The target is a DUF4315 family protein from Veillonella, or possibly one domain of it.

Target sequence: MARPQTMASLEAKEELTLKQIQELEEKLRAKKAQLKKVQTQTLTASNKKFKEYGLDLKNAALAVGIAETIATLIKEGTTSIEEIEAMGSTVLQKEREAAAINTAASTEEHE

Starting minibinder sequence: PSEAEQRALLDRLVAVAERAIREAQAAPTPSLDQLVDLIASLVKLIGFLASSTSPELKERAMDVLRQLFKAYREAKRRA

The two are predicted to dock like this:
């Protein structure tokens, strides 16, 4: 047992360790791809909402104009981030309720 | 869009917004949905004005937007 620490034995341990590192790197790469996919889905959903309002954020001048407008209103105290979030949450809740009704109707129709 | 088209659109939105504000102030149970829709429409218009370099129209639209946010806050408090 103490003597099997030959050069060949150490080389085998090194090779196994390198292989295990490669496997961890592949798993990390897969998790990063999964995270990017989720982030892309979130960004796509937000962009869809902006497009529904006619607010194409790929137009840099429009995006800056909107940001400056909202920042001005917040700085003045006319509104707040909390008020804007509450307003958006109300819209999202109504959309979730509408989607639930449509899903229920579709399920009923397939029976 | 021309400045004349932007001005005409702003005039229509201002008239609808002022009416909606008066109705929200008078109603015991004001409609928050109408105020939110008008806010969204004005934010859209201001975005276009920012690209058109029409400071006068932008400031008119900002004033109405300020009134809508104040009306929304008051209506929300009462609801």
């Amino acid at each position: 047992m103490a003597r099997p620490q030959t050069m060949a034995s150490l080389e085998a341990k090194e090779e196994l360790t390198l292989k295990q590192i490669q496997e961890l790197e592949e798993k990390l790469r897969a998790k990063k791809a999964q995270l990017k996919k989720v982030q892309t889905q979130t960004l796509t959903a937000s962009n869809k909402k902006f497009k529904e309002y006619g607010l194409d954020l790929k137009n840099a001048a429009l995006a800056v104009g909107i940001a400056e407008t909202i920042a001005t209103l917040i700085k003045e105290g006319t509104t707040s981030i909390e008020e804007i979030e509450a307003m958006g949450s109300t819209v999202l809740q109504k959309e979730r309720e509408a989607a639930a009704i449509n899903t229920a109707a579709s399920t009923e129709e397939h029976e | 869009p021309s400045e004349a088209e932007q001005r005409a659109l702003l005039d229509r939105l201002v008239a609808v917004a002022e009416r909606a504000i008066r109705e929200a102030q008078a109603a015991p149970t004001p409609s928050l949905d109408q105020l939110v829709d008008l806010i969204a429409s004005l934010v859209k218009l201001i975005g276009f004005l920012a690209s058109s370099t029409s400071p006068e129209l932008k400031e008119r639209a900002m004033d109405v937007l300020r009134q809508l946010f104040k009306a929304y806050r008051e209506a929300k408090r009462r609801a």

Nothing here has been tested at the bench: the structures and all effects on binding come from a model.

## Step 1: Position 69

What does Phe69→Asn do in the binder's third helix, where the ring rests against the target's Leu73, Thr78, Thr79 and Met87?

Predicted binding is greatly improved, and this design becomes the reference, the best so far, on which further edits are made. Asn69 keeps only the target's Thr78, and the pose shifts. The binder's Leu32 now reaches the target's Gln93 and Lys94, and its Leu35 reaches Thr90, while its Val36 and Lys44 lose contacts. Removing the bulky ring may let the helices settle into a better position.

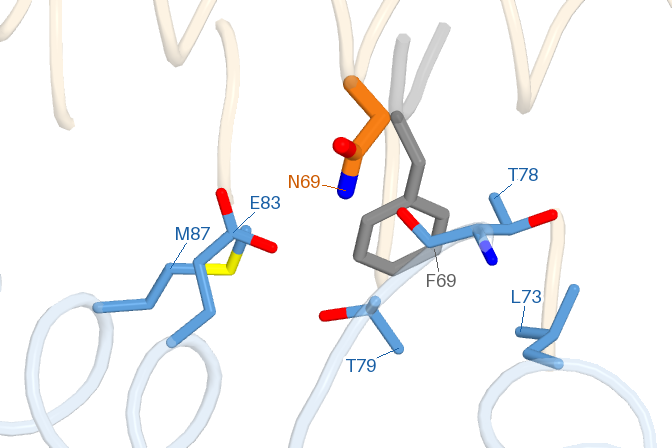
Phe69→Asn, old side chain in gray and new in orange, with the target's Leu73, Thr78, Thr79 and Met87 in blue. The close-ups each come from a single predicted structure, whose polar contacts are dashed; some don't hold up in repeat predictions, and the text doesn't count them.

## Step 2: Positions 42, 46 and 62

How does the binder take Leu42→Thr, Ile46→Met and Met62→Pro? In its second helix, Leu42 touches the target's Met87, and Ile46 touches Thr69 and Leu73. Its Met62, in the third helix, also meets Leu73.

The variant underperforms badly in silico and cannot be placed reliably, so the reference stands. Proline tends to break helices and is a plausible culprit, but three hydrophobic contacts change at once.

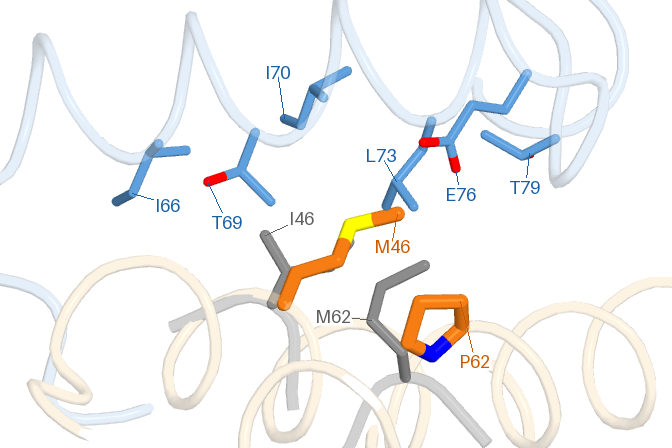
Ile46→Met and Met62→Pro, with the target's Ile66, Thr69, Ile70 and Leu73.

## Step 3: Positions 43 and 51

What follows from Val43→Gly and Ser51→Glu in the second helix, where the valine leans on the target's Tyr53 and the serine grazes its Leu62?

The predicted effect is strongly negative, and both edits are dropped. Gly43 only brushes the target's Leu55, Glu51 lies against its Leu62, and the binder's Tyr72 loses a hydrogen bond to Thr90. Glycine removes hydrophobic surface and loosens a helix, while glutamate puts charge beside a leucine. Either could be costly.

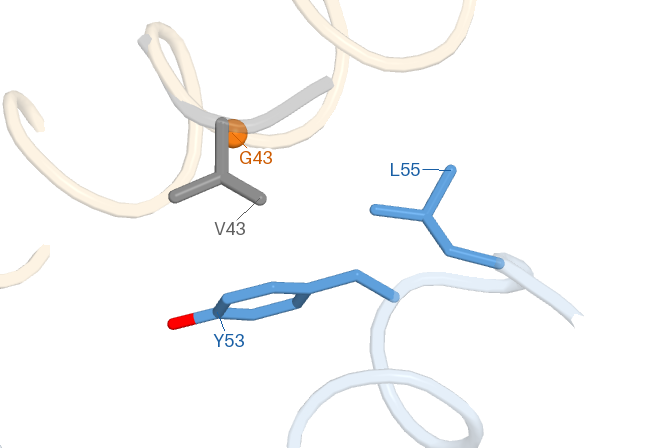
Val43→Gly, with the target's Tyr53 and Leu55.

## Step 4: Positions 40 and 66

The binder's Ala40 sits against the target's Tyr53, and its Arg66 forms a salt bridge with Glu76. What happens with Ala40→Arg and Arg66→Leu?

The modelled interaction gets much weaker, with no dependable binding arrangement, and the reference is kept. Leucine cannot form the salt bridge, and a long arginine may fit poorly beside the tyrosine. Their shares of the loss cannot be separated.

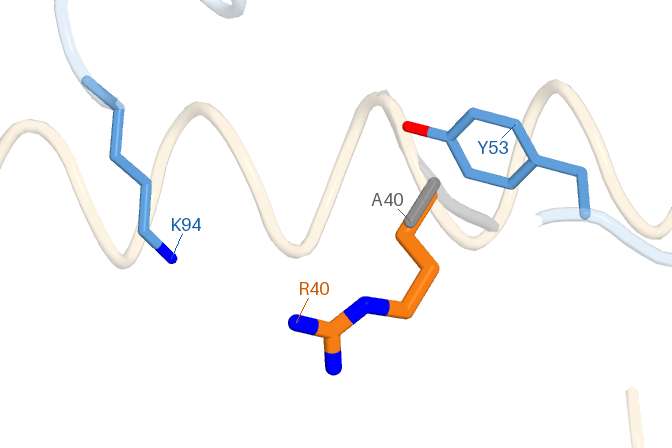
Ala40→Arg, overlaid on the reference pose, with the target's Tyr53 and Lys94.

## Step 5: Positions 40 and 43

The binder's Ala40 and Val43, a helical turn apart, both touch the target's Tyr53. What comes of enlarging them with Ala40→Ile and Val43→Phe?

Predicted binding is sharply reduced, and neither edit is kept. The model finds no trustworthy placement. Both side chains are hydrophobic, but together they may crowd the tyrosine.

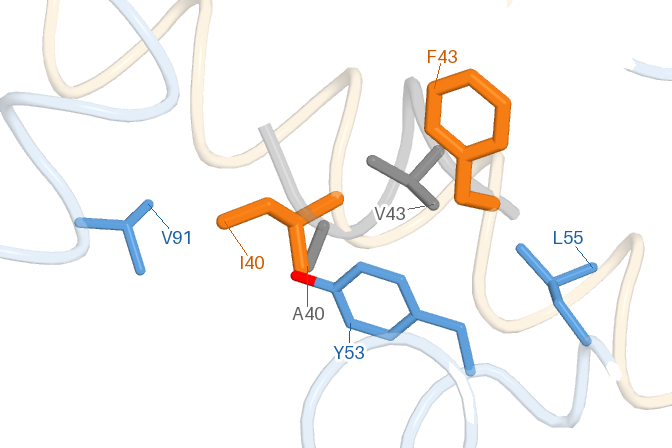
Val43→Phe and Ala40→Ile, with the target's Tyr53, Leu55 and Val91.

## Step 6: Positions 44, 52 and 72

What is the effect of Lys44→Ser, Ser52→Thr and Tyr72→His? The binder's Lys44 lies along the target's Tyr53, and its loop residue Ser52 has no lasting partner. Its Tyr72, in the third helix, touches the target's Met87 and hydrogen-bonds to Thr90.

This variant underperforms the reference by a wide margin in silico and is set aside. Its position on the target is uncertain. Shortening two contacting side chains may contribute, though no single edit can be blamed.

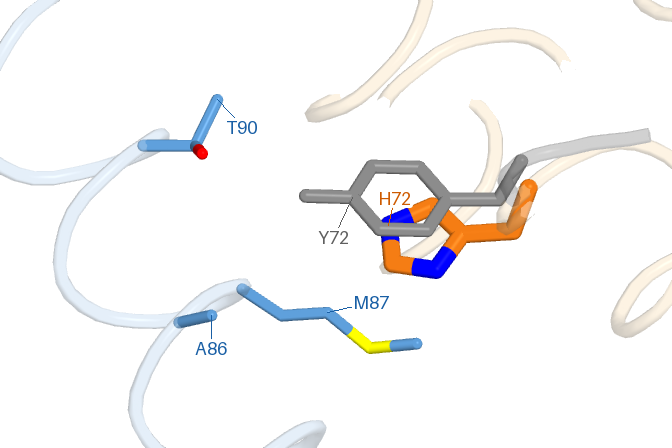
Tyr72→His, overlaid on the reference pose, with the target's Ala86, Met87 and Thr90.

## Step 7: Positions 36, 46 and 50

Along the binder's second helix, Val36 meets the target's Thr90, Val91 and Lys94, Ile46 meets Thr69 and Leu73, and Ala50 meets Gly65 and Ile66. How do Val36→Ala, Ile46→Met and Ala50→Trp fare?

Their predicted effect is heavily negative, so the reference holds. No reliable pose emerges. Tryptophan probably lacks room where an alanine approaches a glycine, though the other two edits could also disturb the fit.

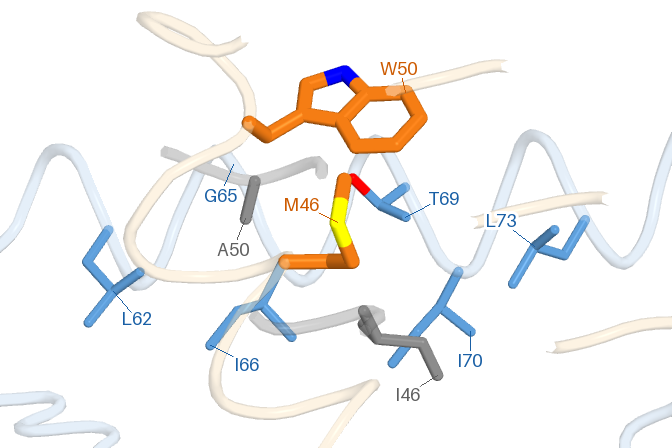
Ala50→Trp and Ile46→Met, overlaid on the reference pose, with the target's Gly65, Ile66, Thr69 and Leu73.

## Step 8: Positions 49 and 58

What about Leu49→Val and Lys58→Arg? The binder's Leu49, late in the second helix, touches the target's Thr69, while its Lys58, in the third, makes no consistent target contact.

Predicted binding is improved, and the variant becomes the reference. Val49 still touches Thr69, and Arg58 has no steady partner either. The binder's Ile46 gains the target's Ile70, while its Leu65 leaves Leu73. The shorter valine may let the helix sit closer, but its effect is not isolated from the arginine's.

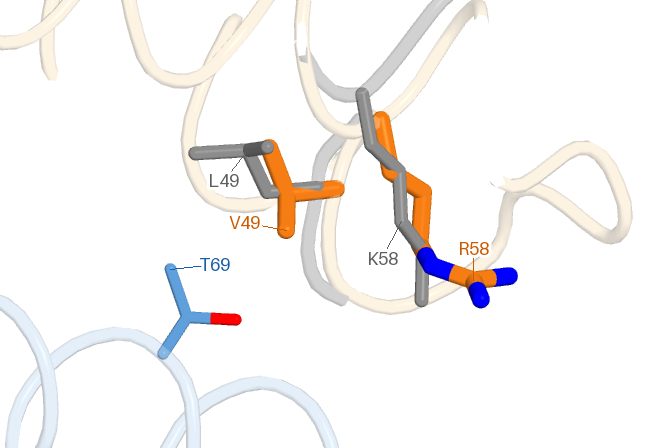
Leu49→Val and Lys58→Arg, with the target's Thr69.

## Step 9: Position 72

The binder's Tyr72 rests on the target's Met87 and hydrogen-bonds to Thr90. What does Tyr72→Arg change?

Predicted binding is essentially unchanged, so tyrosine stays. Arg72 keeps Met87 and trades the hydrogen bond for a salt bridge with the target's Glu83. The binder's Leu35, Leu42 and Ile46 each lose a contact, which may offset the new charge pair.

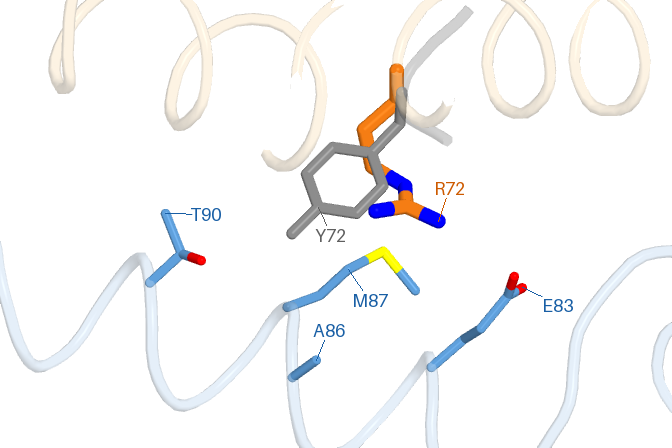
Tyr72→Arg, with the target's Glu83, Met87 and Thr90.

## Step 10: Positions 33, 39 and 76

What results from Asp33→Trp, Ile39→Phe and Lys76→His? The binder's Asp33 forms a salt bridge with the target's Lys94, its Ile39 nestles against Met87, Thr90 and Val91, and its Lys76 hydrogen-bonds to Thr90.

The modelled interaction gets weaker, and the edits are discarded. Trp33 merely lies against Lys94, Phe39 swaps Thr90 for the target's Tyr53, and His76 has no stable partner. The binder's Tyr72 also loses its bond to Thr90. The added aromatic surface apparently does not repay the lost polar interactions.

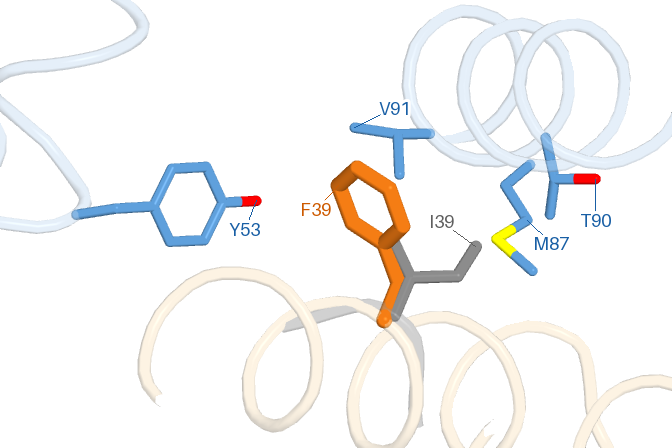
Ile39→Phe, with the target's Tyr53, Met87, Thr90 and Val91.

## Step 11: Positions 42 and 46

The binder's Leu42 touches the target's Met87, and its Ile46 now sits among Ile66, Thr69, Ile70 and Leu73. What do Leu42→Glu and Ile46→Met do here?

Predicted binding is greatly reduced, leaving the reference in place. The variant has no credible docking position. Burying a charge beside methionine is probably unfavorable. Ile46→Met has now featured in three large losses, which makes it suspect, but it has never appeared alone.

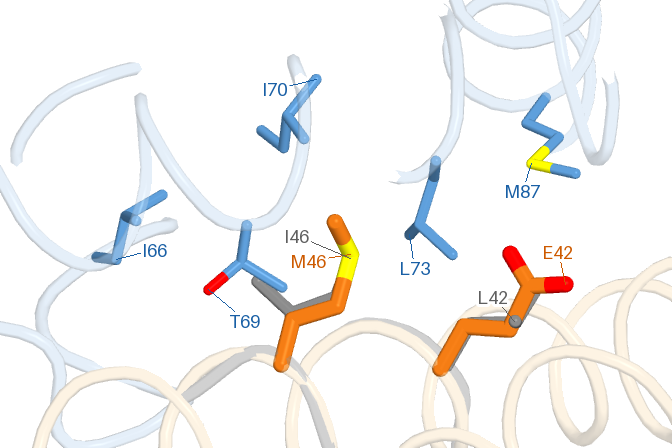
Ile46→Met and Leu42→Glu, overlaid on the reference pose, with the target's Ile66, Ile70, Leu73 and Met87.

## Step 12: Position 42

How does the binder respond to Leu42→Ile, at the residue that contacts the target's Met87?

It performs about as well as the reference in silico, and the edit is not adopted. Ile42 keeps Met87, and the binder's Leu65 regains the target's Leu73. The two isomers seem to supply equivalent hydrophobic surface.

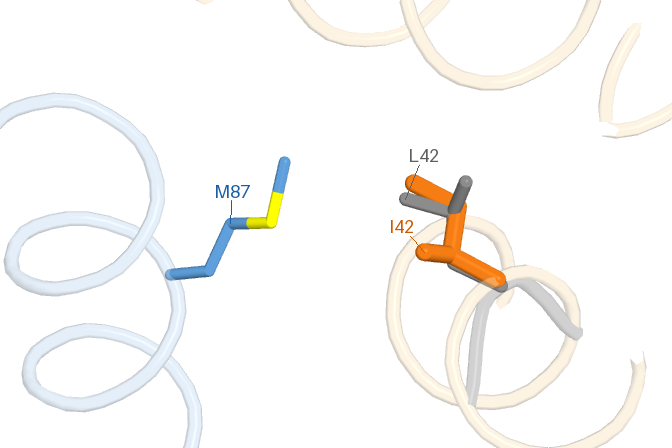
Leu42→Ile, with the target's Met87.

## Step 13: Position 32

Near the start of the binder's second helix, Leu32 lies against the target's Gln93 and Lys94. What does Leu32→Met bring?

The predicted effect is neutral, and leucine remains. Met32 holds both contacts and extends to the target's Glu97. Touching another polar side chain at the edge of the site probably adds little.

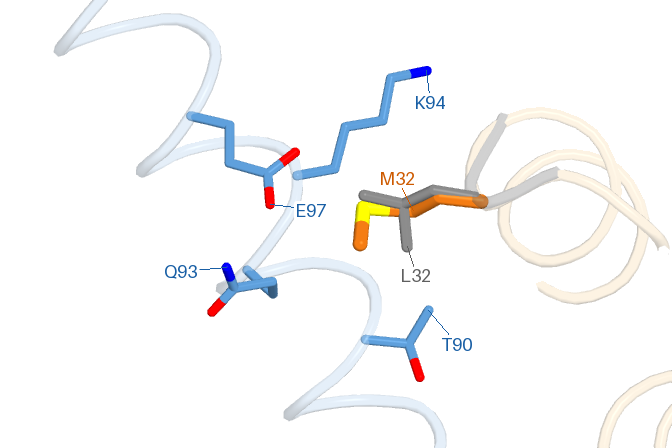
Leu32→Met, with the target's Gln93, Lys94 and Glu97.

## Step 14: Position 32 again

And Leu32→Ile, facing the same Gln93 and Lys94 of the target?

The modelled interaction is about as strong as before, so the reference carries on. Ile32 retains both partners and adds the target's Thr90. This position appears to accept several medium-sized hydrophobic shapes.

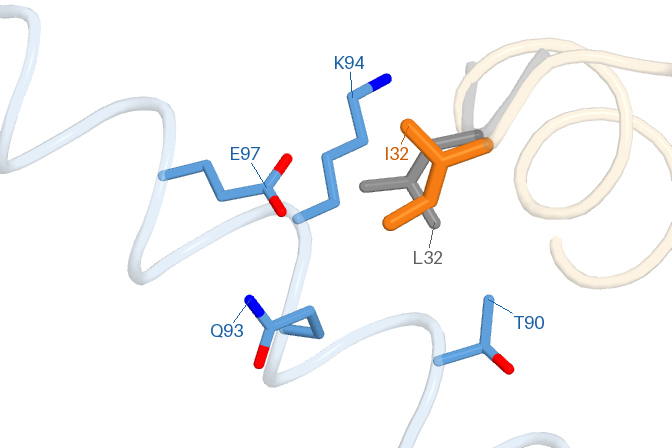
Leu32→Ile, with the target's Thr90, Gln93 and Lys94.

## Step 15: Position 50

The binder's Ala50 faces the target's Gly65 and Ile66. What happens with Ala50→Tyr?

The modelled interaction gets far weaker, and alanine is retained. The model cannot settle on a pose. Here one edit alone is responsible. Glycine lets a neighboring helix come very close, and an aromatic ring probably forces the two apart, as tryptophan may have done in step 7.

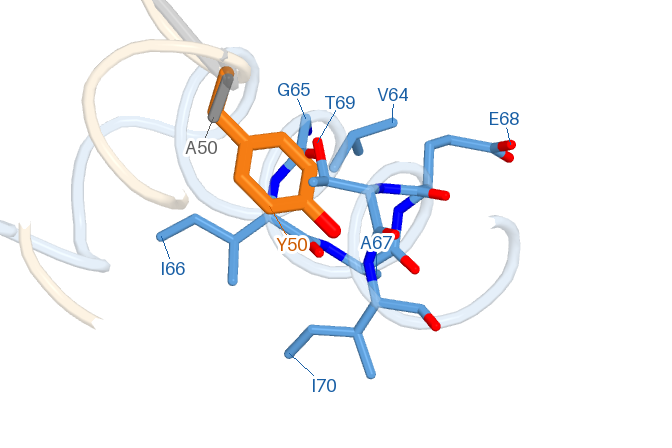
Ala50→Tyr, overlaid on the reference pose, with the target's Gly65, Ile66 and Thr69.

## Step 16: Positions 50, 66 and 73

How do Ala50→Val, Arg66→Tyr and Arg73→Lys combine? The binder's Ala50 meets the target's Gly65 and Ile66. Its Arg66 pairs with Glu76 and touches Thr78, while its Arg73 pairs with Glu83 and hydrogen-bonds to the Thr78 backbone.

The combination underperforms severely in silico and is not kept. No convincing complex is predicted. Even valine may be too large at position 50, but tyrosine also removes a salt bridge and lysine offers fewer hydrogen-bond donors than arginine, so the cause stays open.

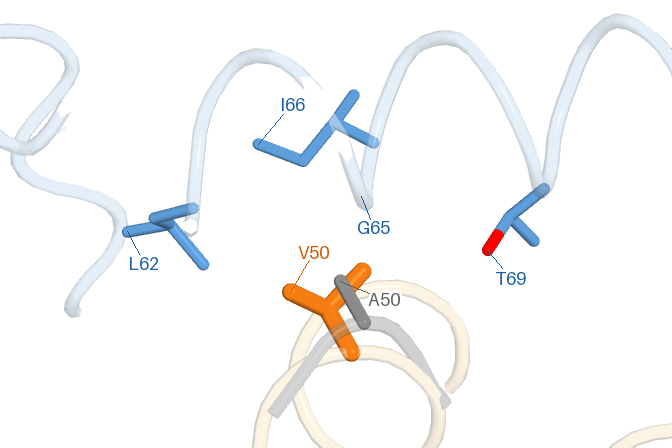
Ala50→Val, with the target's Leu62, Gly65, Ile66 and Thr69.

## Step 17: Positions 40, 42 and 44

The binder's Ala40 and Lys44 both touch the target's Tyr53, and its Leu42 touches Met87. What follows from Ala40→Asp, Leu42→Ile and Lys44→Tyr?

The predicted effect is positive, and all three edits enter the reference. Asp40 keeps its contact with Tyr53 and adds a hydrogen bond to it, while Tyr44 lies against the same residue. Ile42 only skims Met87, and the binder's Leu65 regains the target's Leu73. Since Leu42→Ile alone was neutral, the gain probably comes from around Tyr53, whose hydroxyl suits a carboxylate and whose ring suits another aromatic. Neither of those two edits is isolated.

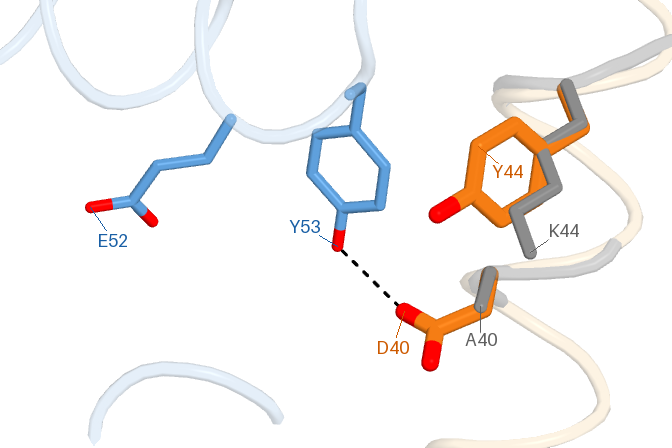
Ala40→Asp and Lys44→Tyr, with the target's Glu52 and Tyr53.

## Step 18: Positions 42 and 72

What do Ile42→Trp and Tyr72→His make of the binder's light contact from Ile42 to the target's Met87, and of Tyr72's contacts with Met87 and Thr90?

Predicted binding is more or less unchanged, and the reference stays. Trp42 spreads across the target's Ile70, Leu73, Ile84 and Met87, but the binder's Ile46 loses Thr69 and Leu73. His72 keeps Met87 without the hydrogen bond. Gains and losses may cancel, and histidine seems unlikely to explain step 6 by itself.

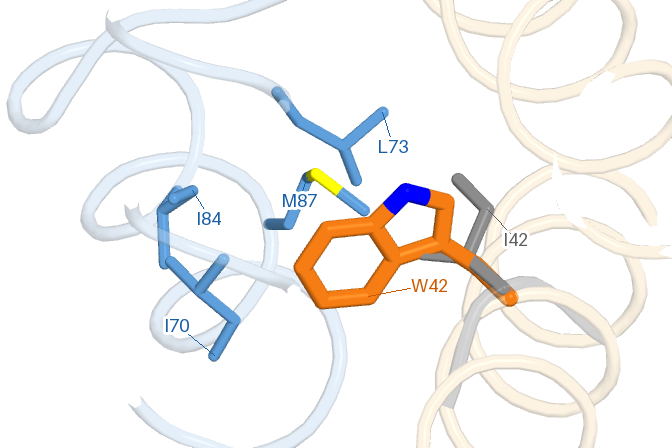
Ile42→Trp, with the target's Ile70, Leu73, Ile84 and Met87.

## Step 19: Positions 32, 39 and 73

What comes of Leu32→Glu, Ile39→Arg and Arg73→Lys? The binder's Leu32 touches the target's Gln93 and Lys94, its Ile39 touches Met87, Thr90 and Val91, and its Arg73 bonds to Glu83 and the Thr78 backbone.

Predicted binding is reduced substantially, and the edits are rejected. Glu32 keeps only Lys94, Arg39 loses Thr90, and Lys73 holds the salt bridge but not the backbone bond. The binder's Asp33 also loses its salt bridge to the target's Lys94. Charge against the hydrophobic Met87 and Val91 is a likely cost, though all three edits may contribute.

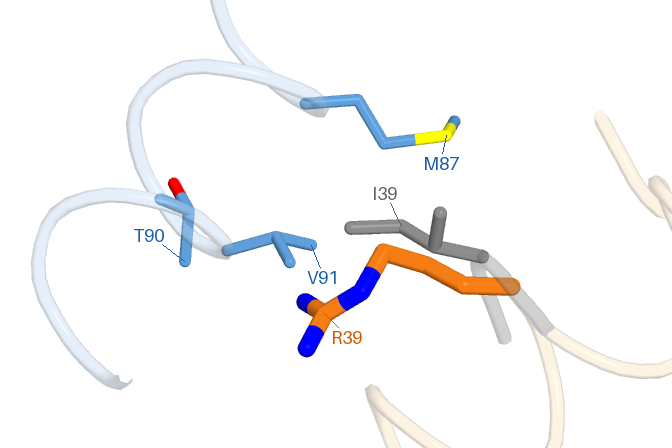
Ile39→Arg, with the target's Met87, Thr90 and Val91.

## Which design comes out on top?

The step 17 design does, carrying Ala40→Asp, Leu42→Ile, Lys44→Tyr, Leu49→Val, Lys58→Arg and Phe69→Asn. It far outperforms the starting design in silico, and its interface is predicted with confidence.

Final sequence: PSEAEQRALLDRLVAVAERAIREAQAAPTPSLDQLVDLIDSIVYLIGFVASSTSPELRERAMDVLRQLNKAYREAKRRA

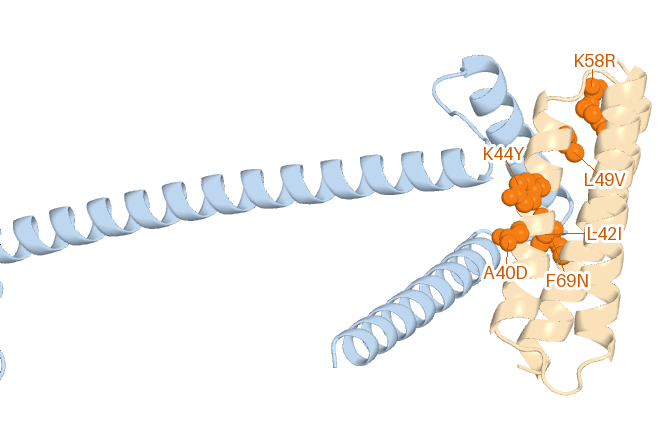
The whole final complex, with the target in pale blue, the binder in pale orange and the side chains that differ from the start as orange spheres.

## What does this target want from a binder?

The predictions favor a hydrophobic stripe of moderate side chains along the binder's second helix. Leu32, Leu35, Val36 and Ile39 cover the target's stretch from Met87 to Lys94, and Ile46 and Val49 cover Ile66 to Leu73, helped by Met62 and Leu65 from the third helix. Position 50 does best as a small alanine opposite the target's Gly65. Around the target's Tyr53, the favored set is Asp40, Val43 and Tyr44.

Polar contacts complete the modelled interface. The binder's Asp33 pairs with the target's Lys94, its Arg66 with Glu76 and its Arg73 with Glu83, while its Tyr72 and Lys76 hydrogen-bond to Thr90. At binder position 69, asparagine is strongly favored over phenylalanine. Positions 32 and 42 tolerate other hydrophobic residues, and position 72 accepts arginine.

The clearest thing to avoid is bulk at position 50. On weaker evidence from combined edits, the predictions also disfavor charge at 39 or 42, glycine or phenylalanine at 43, methionine at 46, proline at 62, and giving up the salt bridges from 33 and 66.